Designing an antibody Fv against cystatin-B

This site on cystatin-B, an inhibitor of cysteine proteases, poses a problem of mixed chemistry. Its loops and strands present acidic side chains alongside lysines, amides and nonpolar groups, and a binder must compensate for the water it strips from any polar group it covers. Every complex described here is modelled, so structures and binding outcomes alike are predictions rather than measurements.

Target sequence: MMCGAPSATQPATAEIQAIADKVKSQLEEKENKTFPVFKAVEFKSQVVAGRNLFIKVQVDDDDFVHLRVFESLPHENKPLTLSSYQTNKSRHDELTYF

Starting design: VH: QVQLQESGPGLVKPSETLSLTCTVSGYSINGNRAWGWIRQPPGKGLEWIGSINHKGNTYYNPSLKTRVTISVDTSKNQFSLKLSSVTAADTAVYYCARFRLRNIGGNIIVISRTDIWGQGTMVTVSS VL: QSALTQPPSASGSPGQSVTISCTGTSSDIGRFNLVSWYQQHPGKAPKLMIYEGEPDKSGVPDRFSGSKSGNTASLTVSGLQAEDEADYYCSSSAEGNTYVFGGGTKLTVL

Predicted starting complex, target first:
């Protein structure tokens, strides 16, 4: 799969929050817990046959997770996938590709 | 406010098991934290005993590992310490504690700090 | 014996600055760069003062600061006040998913 150059980090938008919400249950299943706080704060994107979204989400006071979400091309009409994640991040940890 | 409160016997006989419970209020013990115990013999420094995280993984001070068990009771929002085969050297103030965790890259997660301490409970090991 | 080395005592007069060192190894302070500092008054539980070089957010005065160089971390207390008289402990994660404290430093305000 061909990867494009990474975007700059951008503030989260309502669209990004909606994407995070759609993969929230996948994270809850993998972590075996609920996240009553799930606020997207910033993101990066990478073009791959579709796009990868790297989203920083606040889950508690001074407690962040980084999500890697795959969004397929629009005509493929596939659900969003939580491809990978990192827990126990700080507000100051930069989003990286992983 | 998050509070930690130790409970248990203040006097334990040599060779017996020291057993303490910590009650957590104001925060779910299933949160993304670690929980555990730190002790301080009279007039001496702090010694980390061990911790347990929300996934149930335990880590212990190597000098105590063969005698220590830390466990969680999620239904009571409590965690506990059992220290077997005690001697006078185990006389100390025992603190329950909440530890914060930090991802240092590659999902390697370690304790970064102790952000909440109980008041401490004195346990004396004596005949 | 403590895994992290601190001087057993330190002192200063009101208004002065004092620095307390905490020396570890490449397997703890040098590897993780996650030193925290605790203040303990007699008969009280320790209180988190500094982590990652910054005062804890819960109301610790800006006159407390931390720094690190190689395997040595330092706590600096500026504008020394009488209530700063206490024992100070550093801590770090260490090899094998363990956690260690320094031996403690008794700070006296002259």
């Amino acid at each position: 799969m061909m990867c494009g150059a990474p975007s700059a980090t951008q503030p989260a938008t309502a669209e990004i929050q909606a994407i995070a919400d759609k993969v929230k249950s996948q994270l809850e299943e993998k972590e075996n817990k609920t996240f009553p706080v799930f606020k997207a704060v910033e993101f990066k994107s990478q073009v791959v046959a579709g796009r990868n979204l790297f989203i920083k989400v606040q889950v508690d006071d001074d407690d962040f997770v980084h999500l890697r979400v795959f969004e397929s091309l629009p005509h493929e009409n596939k659900p969003l996938t939580l491809s990978s994640y990192q827990t126990n991040k700080s507000r100051h940890d930069e989003l990286t590709y992983f | 406010q998050v509070q930690l409160q130790e409970s248990g016997p203040g006097l334990v006989k040599p060779s017996e098991t020291l057993s303490l419970t910590c009650t957590v209020s104001g925060y779910s013990i299933n949160g993304n934290r670690a929980w555990g115990w730190i002790r301080q013999p009279p007039g001496k420094g702090l010694e980390w005993i061990g911790s347990i995280n929300h996934k149930g993984n335990t880590y212990y001070n190597p000098s105590l590992k063969t005698r220590v068990t830390i466990s969680v009771d999620t239904s009571k929002n409590q965690f506990s310490l059992k220290l077997s085969s005690v001697t006078a050297a185990d006389t100390a103030v025992y603190y329950c504690a909440r530890f914060r965790l930090r991802n240092i890259g590659g999902n390697i997660i370690v304790i970064s700090r102790t952000d909440i301490w109980g008041q401490g409970t004195m346990v004396t090991v004596s005949s | 014996q403590s895994a992290l080395t601190q001087p057993p005592s330190a002192s200063g007069s009101p208004g002065q600055s004092v620095t307390i060192s905490c020396t570890g190894t490449s397997s703890d302070i040098g590897r993780f760069n996650l030193v925290s500092w605790y203040q303990q008054h007699p008969g009280k539980a320790p209180k988190l003062m500094i982590y990652e070089g910054e005062p804890d957010k819960s109301g610790v005065p800006d006159r407390f600061s931390g720094s690190k160089s190689g395997n040595t971390a330092s706590l600096t207390v500026s504008g020394l006040q009488a209530e700063d008289e206490a024992d100070y402990y550093c801590s770090s994660s260490a090899e094998g998913n363990t956690y260690v404290f320094g031996g403690g430093t008794k700070l006296t305000v002259l």

Binder residues carry the prefix H: for the heavy chain or L: for the light chain, and target residues have no prefix. Numbering is sequential along each chain and follows no antibody scheme. Each variant is made from the running best, initially the starting design, and compared with it.

How is L:Y51F expected to bind relative to the running best?

Result: Likely about as well. The framework residue L:Y51 hydrogen-bonds to D62, whereas phenylalanine lacks the hydroxyl and makes no lasting contact. The salt bridge from H:R102 to D93 also disappears, which suggests that neither interaction is essential here. The starting design stays.

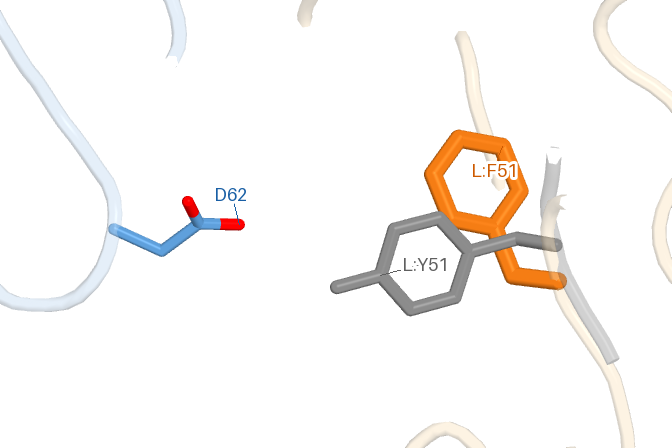
L:Y51F beside target D62, with the old side chain gray, the new one orange and the target residue blue. Dashes in these pictures mark polar contacts in a single prediction; the description keeps to bonds found in a majority of the models.

What is the predicted verdict on H:G31Y?

Result: Neutral. In CDR-H1, glycine only grazes K33, while tyrosine rests against P36. Aromatic rings often pair well with proline, but this contact brings no clear advantage, and the mutation is not kept.

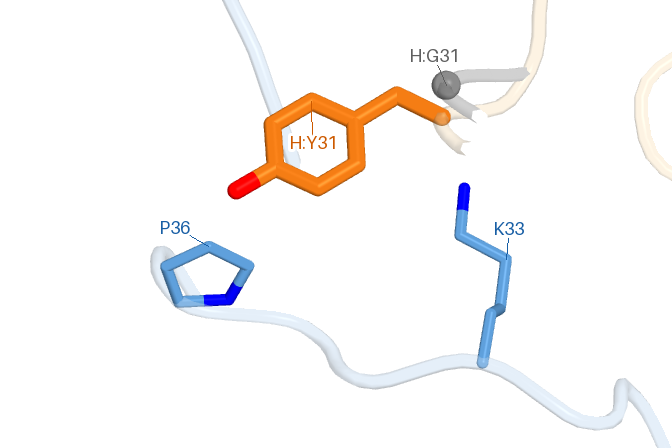
H:G31Y with target K33 and P36.

What is the expected binding outcome of H:N32L?

Result: Probably improved binding. This CDR-H1 position trades a hydrogen bond to N88 for packing against K33 and F35. Leucine plausibly suits the phenyl ring and the hydrocarbon part of the lysine better than an amide does. Elsewhere, H:H54 gains a hydrogen bond to E31 and H:K55 packs against that residue, while H:R100 and H:R113 lose their bonds to D62. This variant becomes the running best.

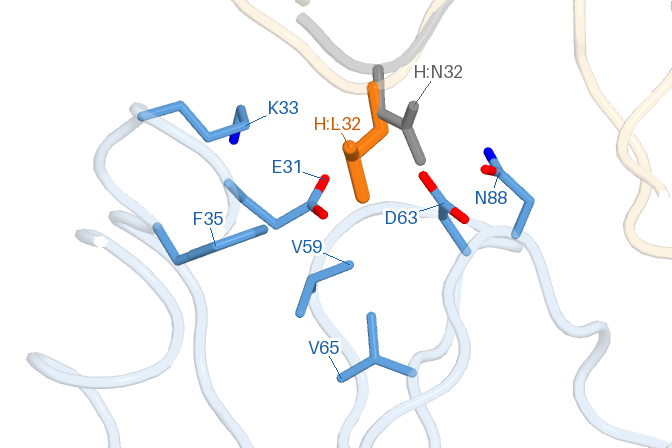
H:N32L among target residues including K33, F35 and N88.

How does H:G31P affect the computed favourability of binding?

Result: It goes down sharply. Glycine lightly touches K33, but the proline variant cannot be placed reliably on the target, so its contacts are unknown. Since the starting design tolerates tyrosine here, the likely trouble is proline's restricted backbone and missing amide hydrogen rather than its size. Glycine stays.

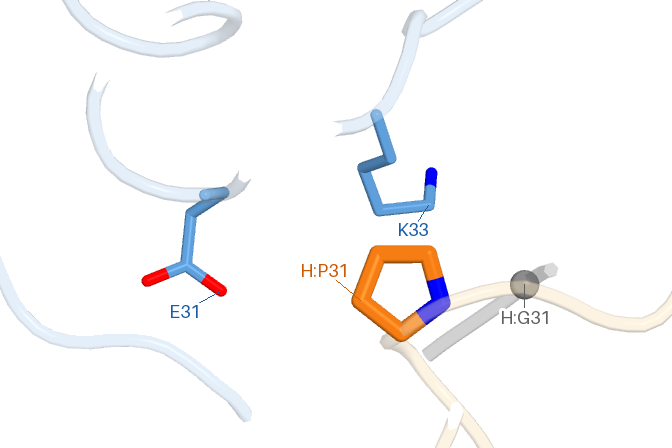
H:G31P laid onto the pose of the running best, with target E31 and K33.

How is H:L101I expected to compare with the running best?

Result: Binding is likely impaired. Either isomer at this CDR-H3 position lies against N88. The variant gains bonds to D62 from H:R100, H:R113 and L:Y51, but loses the packing of H:K55 against E31 and of H:I109 against N88. Branching closer to the backbone may shift the loop in this design, though such mixed changes give no clear explanation. Leucine stays.

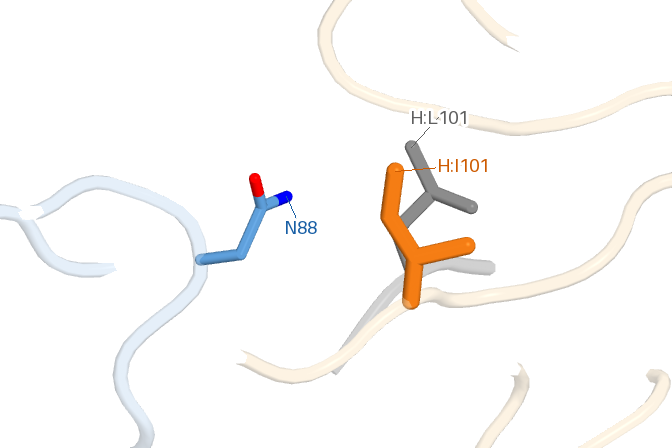
H:L101I with target N88.

What verdict do the predictions give on H:Y27L?

Result: Detrimental. H:Y27 in CDR-H1 hydrogen-bonds to D60, while leucine finds no stable partner. A carboxylate is a good acceptor for a tyrosine hydroxyl, so losing that donor probably explains the decline. Tyrosine is retained.

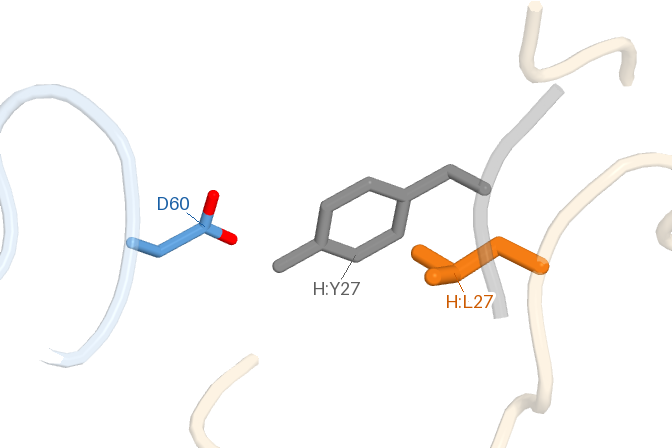
H:Y27L with target D60.

What is H:I109L expected to do to binding?

Result: Probably leave it unchanged. Leucine covers N88 from CDR-H3, as isoleucine does. New hydrogen bonds link H:N30 to K33, H:H54 to N88 and H:N107 to T87, while the H:H54 bond and H:K55 packing at E31 are lost, along with the H:R102 salt bridge to D93. These shifts may offset one another, and the mutation is not kept.

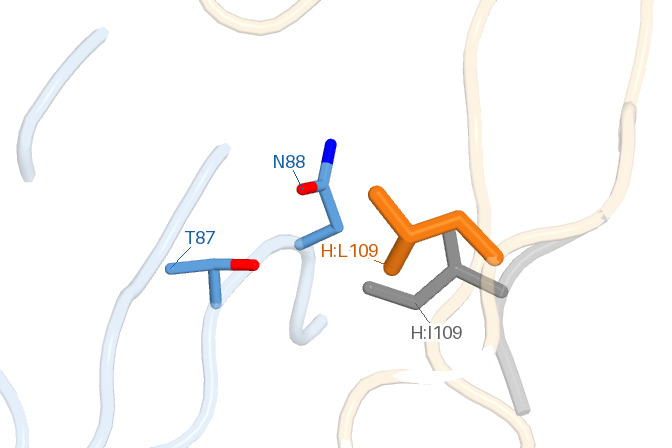
H:I109L with target T87 and N88.

How is the predicted favourability of binding affected by H:R100Q?

Result: It goes down. In the running best, this CDR-H3 arginine only brushes D61 and D62. Glutamine holds no persistent contact, although H:R33 gains a hydrogen bond to the D61 backbone. A positive charge near these aspartates may help even without a close pairing. Arginine stays.

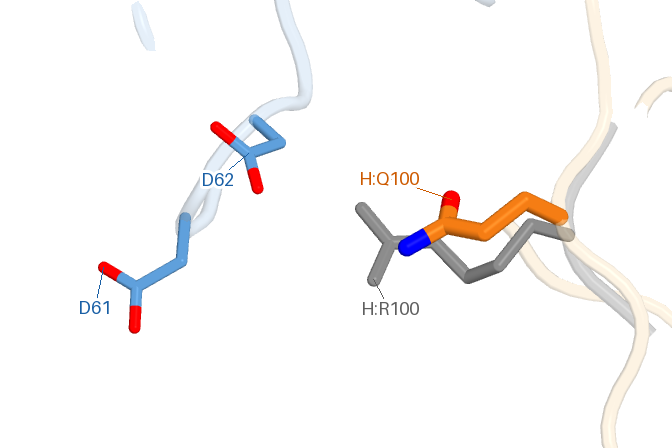
H:R100Q with target D61 and D62.

Relative to the running best, what binding is expected of H:R33K?

Result: Likely comparable binding. Lysine preserves the salt bridges that this CDR-H1 arginine makes with D60 and D63, and H:R100 and H:R113 regain their bonds to D62. Either positive side chain appears to serve, and the running best is unchanged.

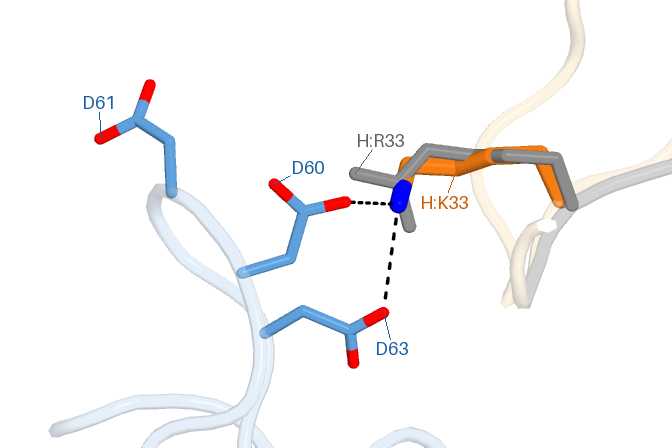
H:R33K with target D60, D61 and D63.

What is the computed verdict on H:R102S?

Result: Neutral. The CDR-H3 arginine gives up its salt bridge with D93, serine merely skims N88, and H:H54 gains packing against K33. The bridge may add little because water competes well for its charges. The mutation is not carried forward.

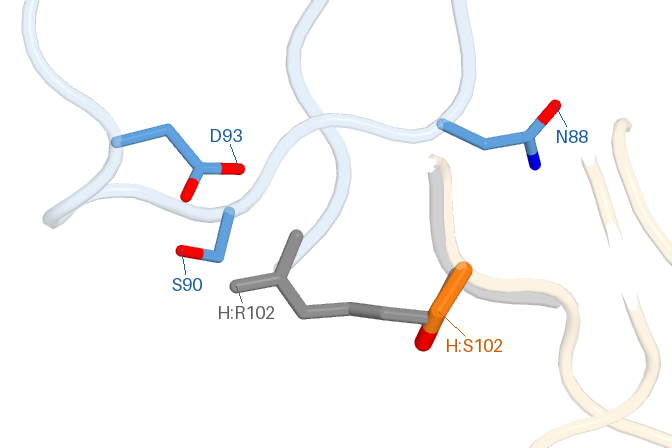
H:R102S with target N88, S90 and D93.

What is the expected binding outcome of H:G31Y with H:N32L in place?

Result: Probably improved binding. Where glycine only grazes K33, tyrosine packs against K33, F35, P36 and D60. It also hydrogen-bonds to the V59 backbone and, through its own backbone, to K33. H:L32 exchanges its contact with F35 for one with D60. Elsewhere, H:R100 bonds to the D62 backbone and H:R102 to S90, while the H:H54 bond and H:K55 packing at E31 are lost.

The same mutation is predicted to be neutral in the starting design, which differs only at the neighbouring position. Leucine there may therefore seat the loop so that the ring can reach this patch. The variant, H:G31Y+H:N32L, becomes the running best.

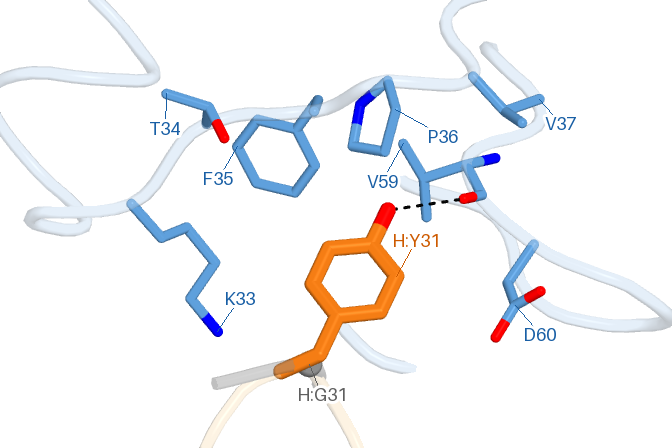
H:G31Y among target residues including K33, F35, P36, V59 and D60.

What does H:N30E do to the modelled favourability of binding?

Result: It lowers it. Asparagine and glutamate each make only glancing contact with K33 from CDR-H1. However, H:Y31 loses its backbone hydrogen bond to K33, and H:L32 moves from D60 to K33 and F35. The mutation may unsettle the loop, and added negative charge may be unwelcome near an acidic surface. Asparagine stays.

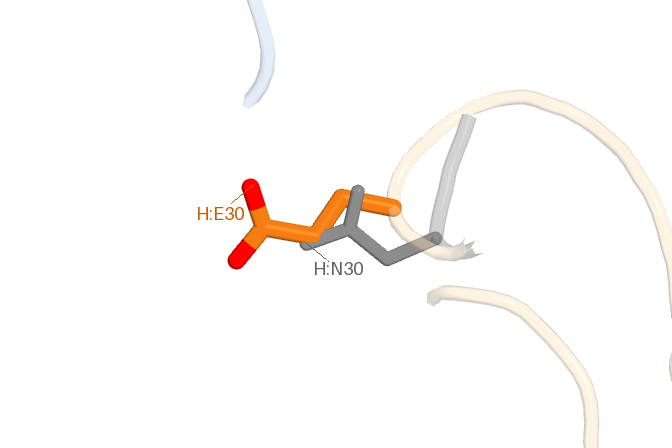
H:N30E, with no target residue close enough to be drawn.

How is H:I109Q expected to fare against the running best?

Result: Binding is likely impaired. Glutamine keeps the packing against N88 and adds a hydrogen bond to it, so the contacts alone do not explain the decline. Given that leucine is tolerated here, removing water from an amide may cost more than the new bond repays. Isoleucine stays.

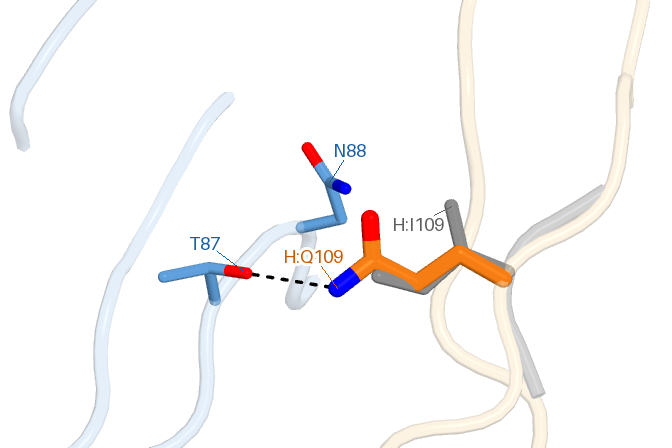
H:I109Q with target T87 and N88.

What is the predicted verdict on H:L101I now that H:Y31 is present?

Result: Neutral. Leucine now makes only slight contact with N88, isoleucine packs against it, and H:L32 gains contact with D63. The earlier penalty does not recur, so the effect seems to depend on the surrounding interface. The running best is unchanged.

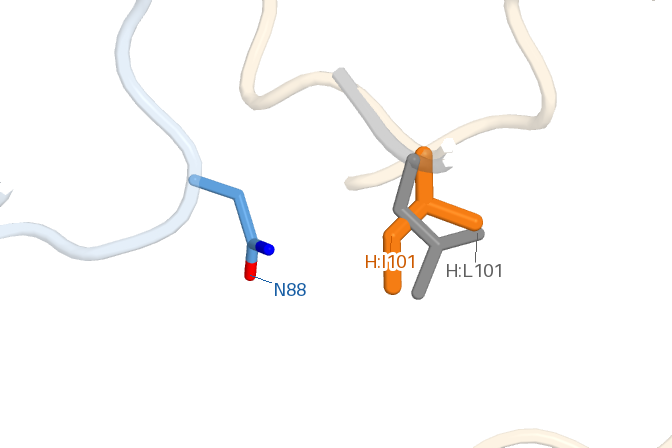
H:L101I beside target N88.

What binding outcome is expected from H:K55W?

Result: Probably improved binding. In CDR-H2, a salt bridge with E31 on the target's helix gives way to a hydrogen bond with the same residue, and H:L32 gains packing against D63. The indole NH can donate to a carboxylate, and tryptophan may be less costly to take out of water than a charged lysine. This variant becomes the running best.

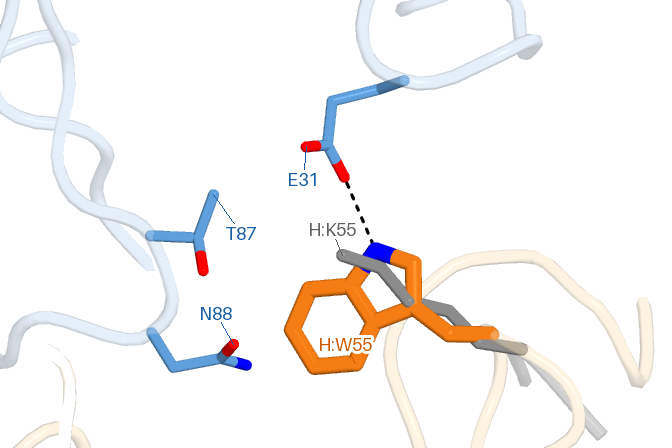
H:K55W with target E31, T87 and N88.

How is the computed favourability of binding affected by H:R33G?

Result: It goes down. Glycine loses the salt bridges with D60 and D63 and makes no steady contact of its own. H:R100 picks up a salt bridge with D60 and H:H54 packs against K33, apparently without making up the difference. Since lysine is tolerated, the missing charge is a likely cause, perhaps along with a more flexible loop. Arginine stays.

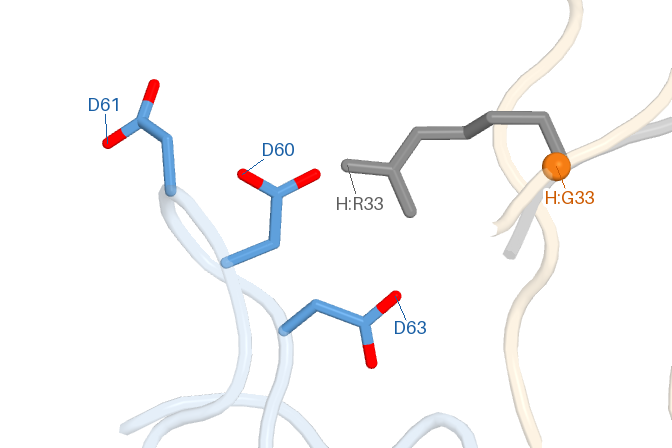
H:R33G with target D60, D61 and D63.

The best design overall is H:G31Y+H:N32L+H:K55W. It is predicted to bind far better than the starting design, with moderate confidence in its modelled interface.

Final design: VH: QVQLQESGPGLVKPSETLSLTCTVSGYSINYLRAWGWIRQPPGKGLEWIGSINHWGNTYYNPSLKTRVTISVDTSKNQFSLKLSSVTAADTAVYYCARFRLRNIGGNIIVISRTDIWGQGTMVTVSS VL: QSALTQPPSASGSPGQSVTISCTGTSSDIGRFNLVSWYQQHPGKAPKLMIYEGEPDKSGVPDRFSGSKSGNTASLTVSGLQAEDEADYYCSSSAEGNTYVFGGGTKLTVL

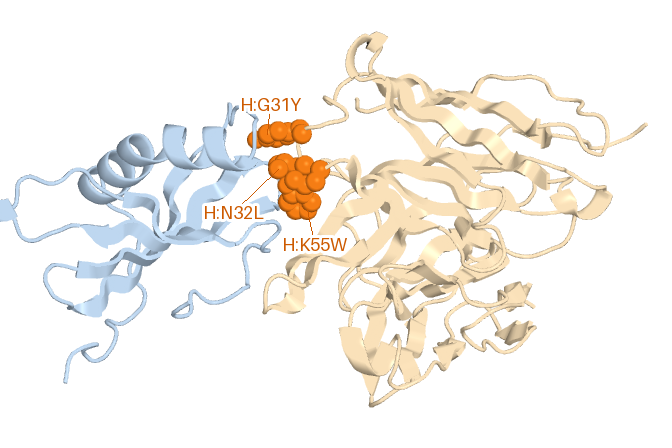
The whole final complex, with the target pale blue, the binder pale orange and side chains that differ from the start as orange spheres.

The predictions favour a binder that combines close packing with positive charge facing the target's aspartates. In CDR-H1, the aromatic H:Y31 covers K33, F35 and P36, and its benefit appears only alongside the nonpolar H:L32. The acidic stretch from D60 to D63 is best met by a hydrogen-bond donor at H:Y27, arginine or lysine at H:R33, and arginine at H:R100. Opposite E31, the neutral donor H:W55 is preferred to lysine. Around N88, the models favour an aliphatic side chain at H:I109, while H:N103 contacts T87 through K89 in the starting and final designs but is untested.

The hydroxyl of L:Y51 and the charge of H:R102 appear dispensable, and isoleucine offers no advantage over H:L101. The predictions argue against proline in place of H:Y31, glutamate in place of H:N30, glutamine in place of H:I109, and removing the donor or charges of H:Y27, H:R33 and H:R100. They also favour retesting a neutral mutation once its neighbour has changed.